# Designing a minibinder against a bacterial DUF1653 domain-containing protein

Target sequence: MVKAGIYKHYKGALYKVMHVVSHSETQERLVCYQALYGEYGYWVRPLAMFKESVVVEGVSVARFELIKED

Starting binder sequence: SMKNYYFKVYVSSDPKEKDPKNTNGVIYADVEVEDEGLSLEELEEEAKKVVELFIKQNGLGEFAHLKFELLSEDEFEEPEAGPQ

Predicted structure:
């Protein structure tokens, strides 16, 4: 489950998660989010990829960390 | 097996627009597909489906998809992947 709110990407930038949607043909769940920097671009990626931990310099960290829940 | 492809998709809110110079929106998409030798055109079509789902969910109507730029994973994870 991904709560709506503000998240920090492991490379430091902030994003606002808007919703989770379902792909009607594949049943894939996708997280829709917006950058809180630059041109405020929109992003969409599979739920599993959004929730995944990544290895950075030998340390497992969250790809996105919830900072503030809506 | 599934594989992820990463796109920067240039769009216009005018669905009849064709010129990438008239881009008025950018959507970054992580596209997960069965990796069975898909062509770039087939991958772009999958990216278009993901972007259209995003657009529909936000009630934005139809958009023109003007340009698809394939990104590496590293470029996609960077906050501002832009041209040099």
């Amino acid at each position: 489950m991904v709560k709506a709110g503000i998240y920090k990407h492991y490379k430091g930038a902030l994003y606002k998660v808007m919703h989770v949607v379902s792909h009607s043909e594949t049943q894939e769940r996708l997280v829709c989010y917006q950058a809180l920097y630059g041109e405020y671009g929109y992003w969409v990626r599979p739920l599993a990829m959004f929730k995944e931990s990544v290895v950075v310099e030998g340390v497992s960290v969250a790809r996105f960390e919830l900072i503030k829940e809506d | 097996s599934m594989k992820n492809y990463y796109f920067k998709v240039y769009v216009s809110s005018d669905p009849k627009e064709k010129d990438p110079k008239n881009t008025n929106g950018v959507i970054y998409a992580d596209v997960e597909v069965e990796d069975e030798g898909l062509s770039l055109e087939e991958l772009e079509e999958e990216a278009k489906k993901v972007v259209e789902l995003f657009i529909k969910q936000n009630g934005l109507g139809e958009f023109a998809h003007l340009k698809f730029e394939l990104l590496s994973e590293d470029e996609f994870e960077e906050p501002e992947a832009g041209p040099q």

All structures and outcomes described here were computed by a predictive model, and no binding was measured.

## Round 1: N4→L/F76→W/E77→L

This variant came out far behind the starting design in the prediction, with no reliable pose. Binder N4 had rested against target M49, and F76 against target W43 and R45. Binder E77 had formed salt bridges with target R45 and R63 and a hydrogen bond with H9. Leucine can do neither, a plausible cost, although the mutations could not be judged separately.

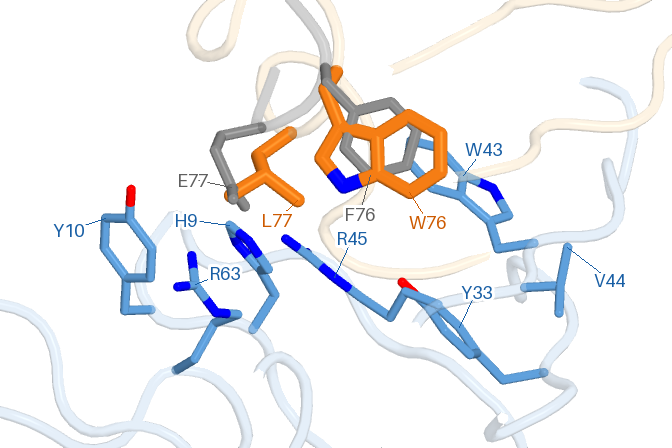
E77→L and F76→W laid onto the earlier pose near target H9, W43, R45 and R63, with old side chains gray, new ones orange and target residues blue. In every panel, a dashed line is a polar contact in that particular model; the text follows the consensus of the predictions, so the two can differ.

## Round 2: F76→Q/E77→D/E80→Q

The prediction put this trio far behind, and its placement was uncertain. Glutamine removed the ring that had lain on target W43 and R45, while aspartate kept the charge at binder position 77 but shortened its reach. Binder E80, which had only grazed target Y37 and G38, lost its charge.

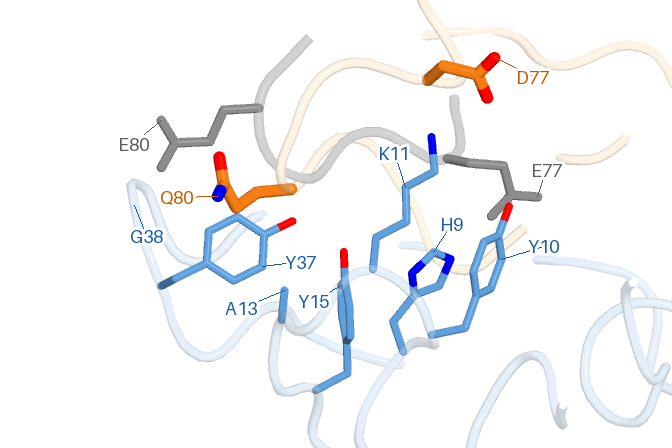
E77→D and E80→Q laid onto the earlier pose near target H9, K11, Y37 and G38.

## Round 3: S13→T/H65→L

The pair fell far behind in the prediction and gave no dependable complex. Neither binder S13, in a loop, nor H65, in the third strand, had touched the target consistently, so the contacts did not explain the result.

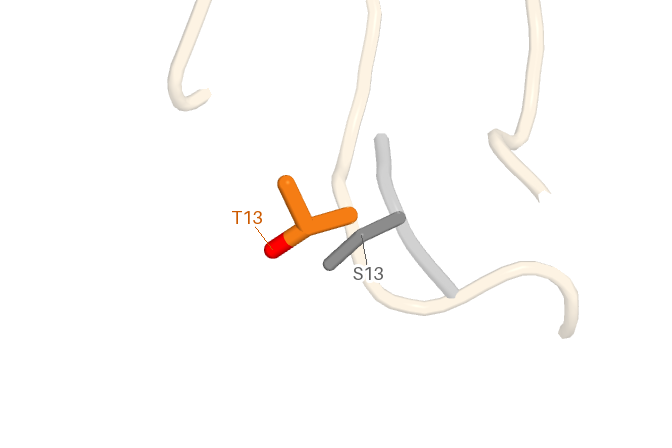
S13→T laid onto the earlier pose, with no target residue close enough to draw.

## Round 4: A29→Y/K49→Y/Q57→V

This combination came out far behind, with no clear predicted pose. In the binder's first helix, K49 had paired with target E25, and Q57 had lain against target H19 and V21. The mutations removed that positive charge and introduced valine, which suits helices poorly. A large ring also replaced binder A29, close to target V44, and may have caused crowding.

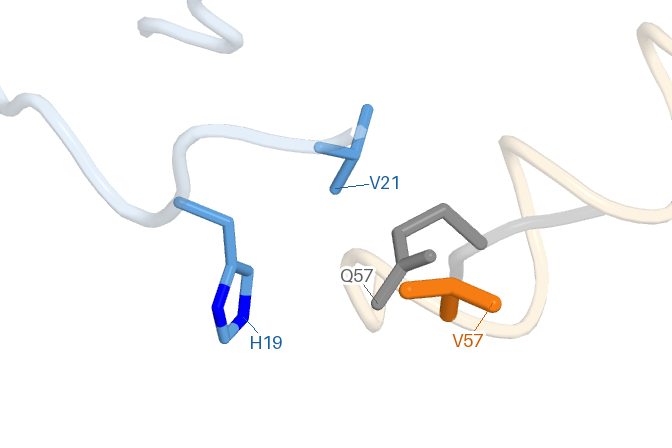
Q57→V beside target H19 and V21.

## Round 5: D30→F/V50→L/E77→Y

The model placed this variant far behind and could not position it reliably. Binder D30 had made a backbone hydrogen bond with target V44 and a salt bridge with R45, while binder V50 had touched target V44. Replacing both D30 and E77 removed the acidic partners of target R45 together, which may have contributed.

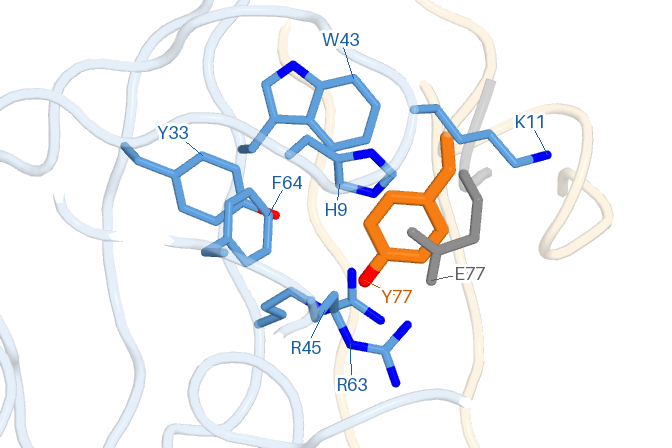
E77→Y laid onto the earlier pose near target H9, K11, R45 and R63.

## Round 6: N22→K/P79→L

This pair came out far ahead in the prediction and became the working design. Binder P79 had leaned on target A13 and Y37. Leucine kept the backbone hydrogen bond to Y37 but packed against target W43, a good match for a nonpolar side chain. Next door, binder E80 gained contact with target H9 and a backbone hydrogen bond to Y15, although binder E77 lost its bond to H9.

Removing the rigid proline may have let the second helix settle differently. Binder position 22 made no lasting contact before or after, but an indirect contribution remained possible.

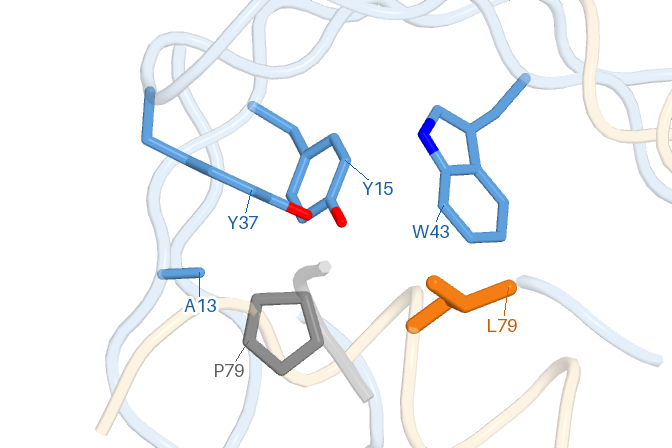
P79→L among target A13, Y15, Y37 and W43.

## Round 7: V26→Q/Y28→V/F54→Y

The prediction left this variant far behind the working design, without a trustworthy pose. Binder V26 and Y28 had paired backbone to backbone with the target strand carrying Y42 and V44, and Y28 had also packed on target W43. Valine offered less surface for that packing. Tyrosine at binder position 54 added a hydroxyl, perhaps unwelcome in the largely nonpolar patch of target M18, C32, Y42 and V44.

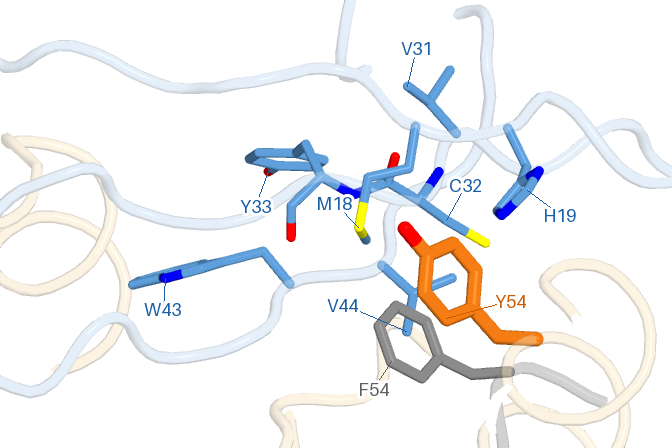
F54→Y laid onto the earlier pose near target M18, C32 and V44.

## Round 8: F76→L/L79→E/G82→A

These mutations came out far behind in the prediction. Binder L76 still touched target W43 but lost the ring's contact with R45. Binder E79 retained the contacts with target Y37 and W43, while position 82 stayed peripheral. Losing the ring or placing a charge against tryptophan could have been costly, but the modest contact changes did not fully explain the drop.

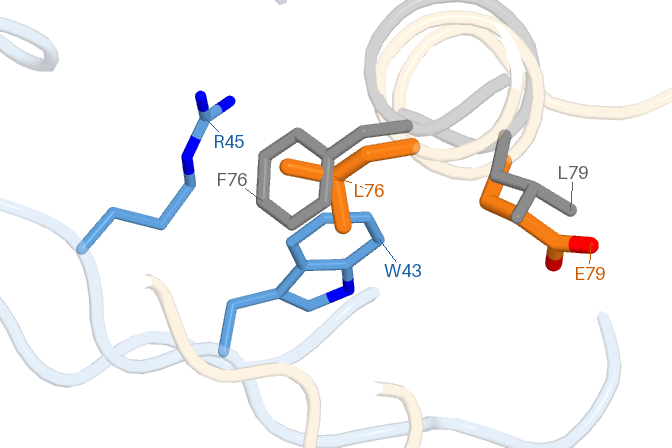
L79→E and F76→L beside target W43 and R45.

## Round 9: V31→I/F54→M

The pair finished about level in the prediction and was not kept. Binder position 31 stayed out of the interface. Methionine at position 54 lost target M18 but still reached C32, Y42 and V44, suggesting that a flexible nonpolar chain could stand in for the ring.

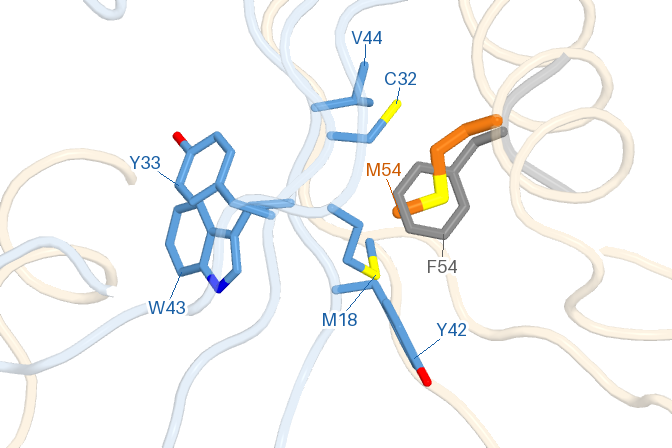
F54→M among target M18, C32, Y42 and V44.

## Round 10: V50→A/L53→E/F54→M

Here the variant came out behind in the prediction. Binder A50 no longer reached target V44, and E53 left target V21, only brushing H23. Binder M54 shifted to target L30 and V44, and the salt bridge from binder K49 to target E25 disappeared. Since F54→M had been tolerated in round 9, reduced nonpolar packing at positions 50 and 53 was the likelier cause.

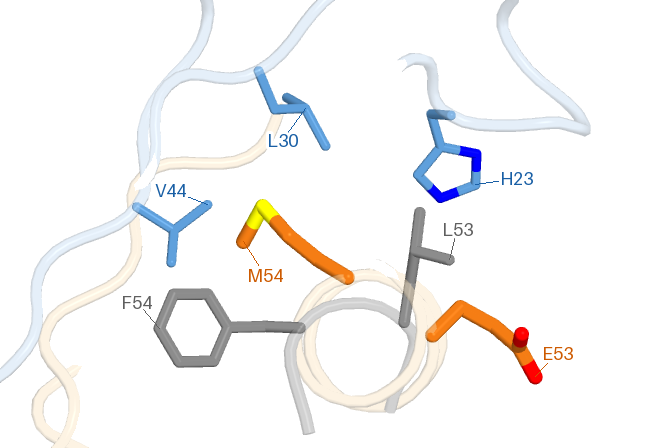
F54→M and L53→E near target H23, L30 and V44, with the old binder laid onto the new pose.

## Round 11: Y28→R/E32→L/E78→V

This set landed far behind, and its predicted placement was unreliable. Binder E78 had no regular target partner by this stage, and replacing E32 removed a like charge near target E28. The loss of binder Y28's ring against target W43 was the more obvious suspect, as in round 7, though neither round isolated it.

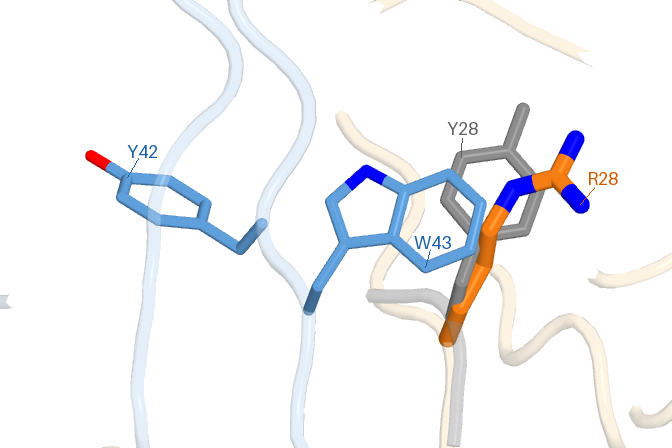
Y28→R laid onto the earlier pose beside target Y42 and W43.

## Round 12: L53→M/F76→H/E78→D

The prediction placed these substitutions behind the working design. Binder M53 touched target H23 in place of V21. Binder H76 preserved the contacts with target W43 and R45, but with a smaller, more polar ring, and position 78 remained uninvolved. Either altered packing site could have accounted for the loss.

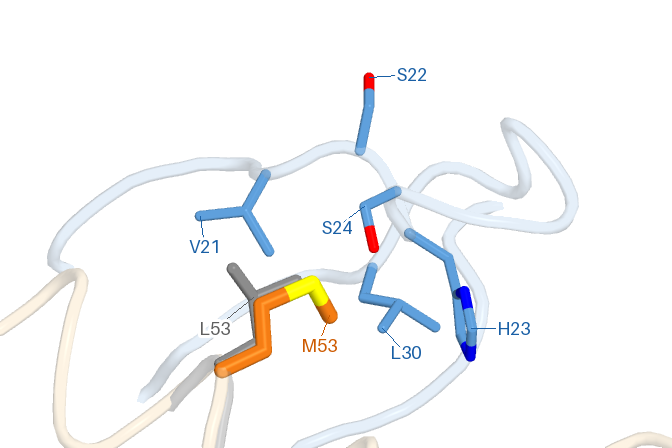
L53→M near target V21, H23 and L30.

## Round 13: S13→T/F54→M/H65→L

This trio came out ahead in the prediction, and all of it entered the working design. Binder M54 again lay against target C32, Y42 and V44. Binder E46 gained a hydrogen bond to target H23, and binder N58 gained contact with target C32.

Binder T13 and L65 made no persistent target contacts. Their pairing had fared badly in round 3, and F54→M had brought no gain in round 9, so the benefit apparently depended on the surrounding sequence.

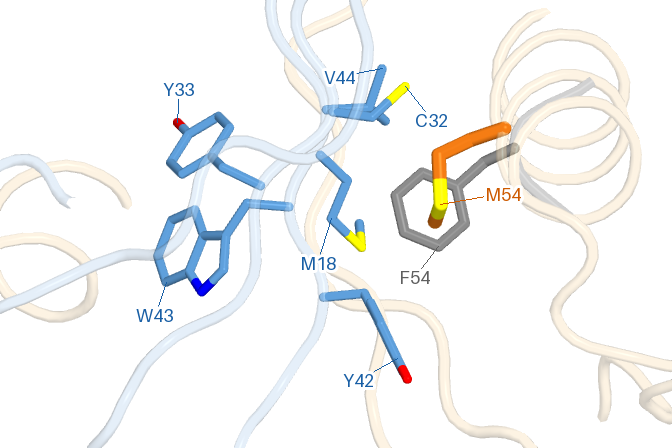
F54→M near target M18, C32, Y42 and V44.

## Round 14: E77→A/A81→I

The variant dropped far behind in the prediction, with no settled pose. Alanine could not maintain binder E77's salt bridges with target R45 and R63, and isoleucine added bulk where binder A81 had fitted against target K11. Lost attraction, crowding or both may have been responsible.

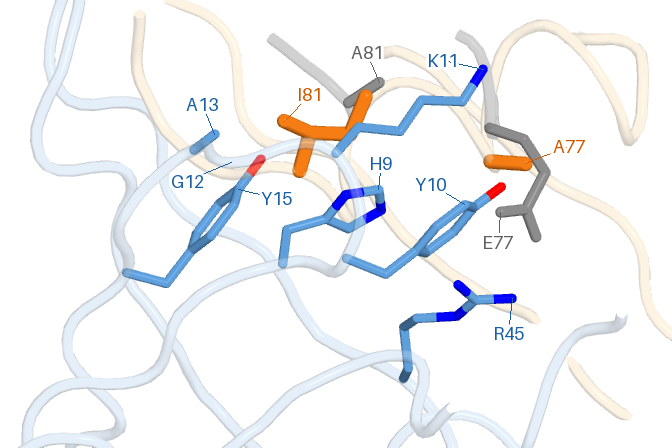
A81→I and E77→A laid onto the earlier pose near target H9, K11 and R45.

## Round 15: N4→M/V26→K

The prediction showed little change, so neither mutation was retained. Binder M4 packed against target P46 and M49, which asparagine had only skimmed. Binder K26 kept the backbone pairing with target Y42 and added a salt bridge to E39. These additions may have been offset by the cost of immobilizing flexible side chains.

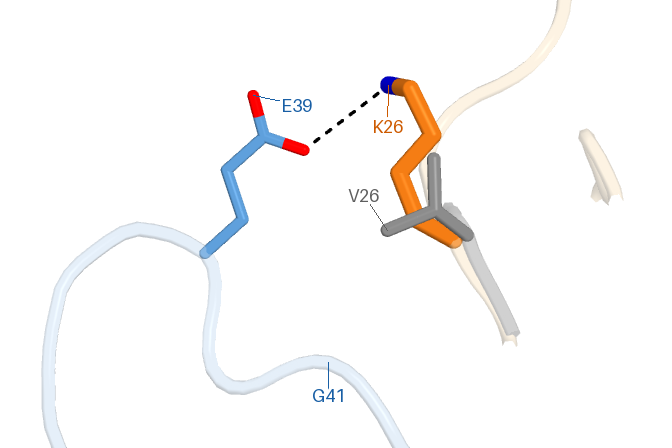
V26→K near target E39 and G41.

## Round 16: N4→I/E80→L/A81→E

This variant came out far behind, and the model found no convincing pose. Binder N4 had been marginal and A81 had touched target K11, but E80 had become central. It had packed against target H9, W43 and F64, hydrogen-bonded to Y33, and formed salt bridges with R45 and R63. Leucine could not supply those polar side-chain interactions, making it the likeliest source of the loss.

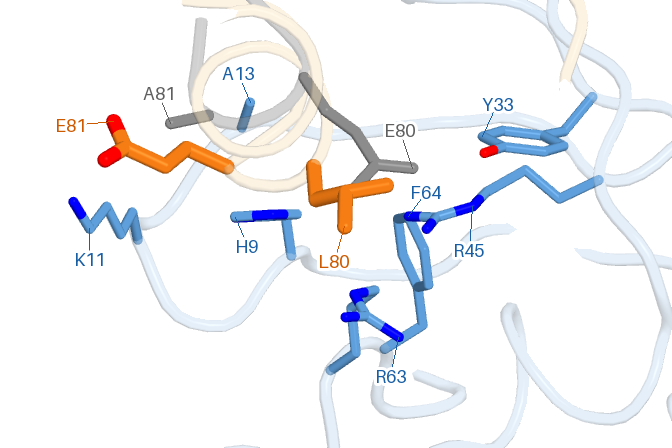
E80→L and A81→E laid onto the earlier pose near target K11, Y33, R45 and R63.

## Round 17: D30→N/F76→W

The pair ended far behind in the prediction and lacked a reliable placement. Asparagine resembled binder D30 in shape but had no charge to pair with target R45. Tryptophan enlarged the ring that had fitted against target W43 and R45. Both mutations thus threatened interactions with the same arginine.

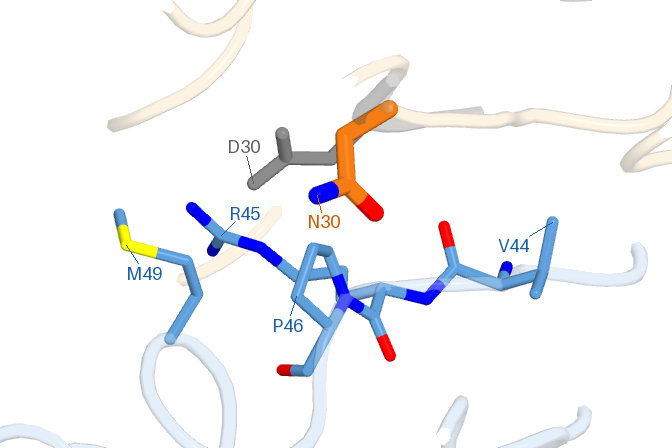
D30→N laid onto the earlier pose beside target V44, R45, P46 and M49.

## Round 18: E32→L/E77→Y

This variant came out roughly even in the prediction and was not adopted. Binder L32 replaced a potential repulsion from target E28 with packing. Binder Y77 gave up its salt bridges but lay against target R45 and R63 and hydrogen-bonded to R45 and E52. Binder E80 also lost its bridge to target R63. Gains and losses may have cancelled, and a charge at position 77 was evidently dispensable in this setting.

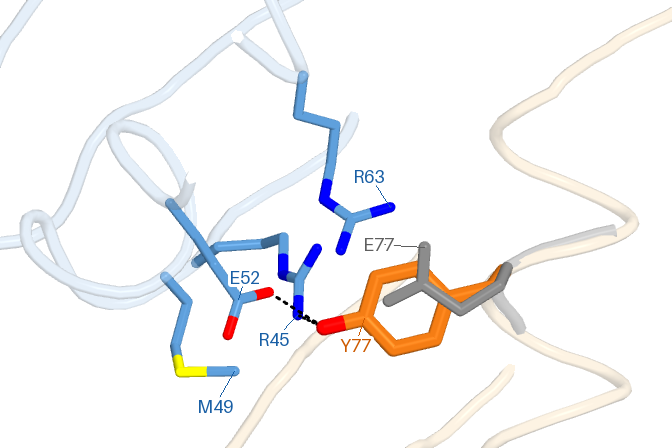
E77→Y among target R45, M49, E52 and R63.

## Round 19: A29→S/N58→P

The prediction was essentially unchanged, and the working design stood. Binder S29, like alanine, only just reached target V44. Binder P58 lost asparagine's contacts with target M18 and C32 but still touched H19, bonding to it through the backbone. New packing of binder Q57 on target H19, and binder L60 on target M18, may have compensated.

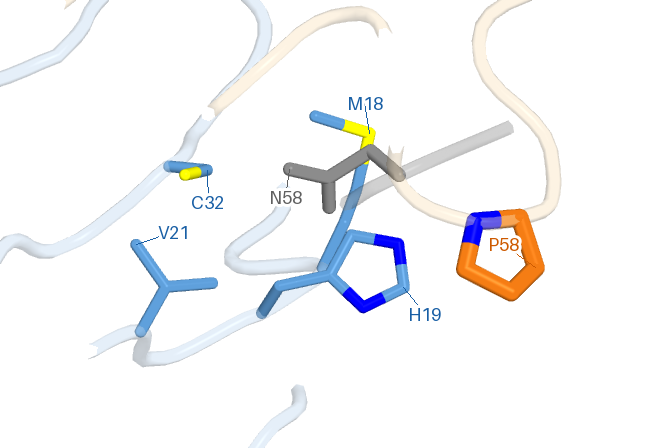
N58→P near target M18, H19, V21 and C32.

## The final design

The best design was the one from round 13, carrying S13→T/N22→K/F54→M/H65→L/P79→L. It came out far ahead of the start in the prediction, with a confidently modelled interface.

Final binder sequence: SMKNYYFKVYVSTDPKEKDPKKTNGVIYADVEVEDEGLSLEELEEEAKKVVELMIKQNGLGEFALLKFELLSEDEFEELEAGPQ

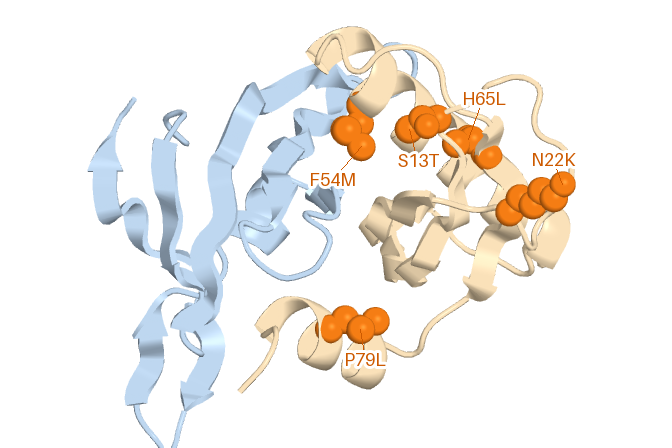
The final complex, with the target pale blue, the binder pale orange and side chains that differ from the start shown as orange spheres.

## What this target wants from a binder

The predictions favored a binder strand paired with target Y42 and V44 through the backbones of positions 26, 28 and 30. The preferred designs kept an aromatic ring at binder position 28 against target W43 and an acid at position 30 beside target R45.

On the binder's first helix, they favored nonpolar side chains: valine at 50, leucine at 53, and methionine or phenylalanine at 54, together covering target V21, C32, Y42 and V44. Binder E46 and K49 supplied polar links to target H23 and E25.

On the second helix, they favored F76 and L79 against target W43, a small residue at 81, and E80 engaging target Y33, R45 and R63. Binder position 77 accommodated glutamate or, in one context, tyrosine.

The predictions argued against neutralizing binder D30 or E80, replacing Y28 or F76, or making the nonpolar contact positions smaller or charged. Extra peripheral contacts brought no clear predicted gain. Because every variant combined mutations, these preferences remained inferences about individual residues.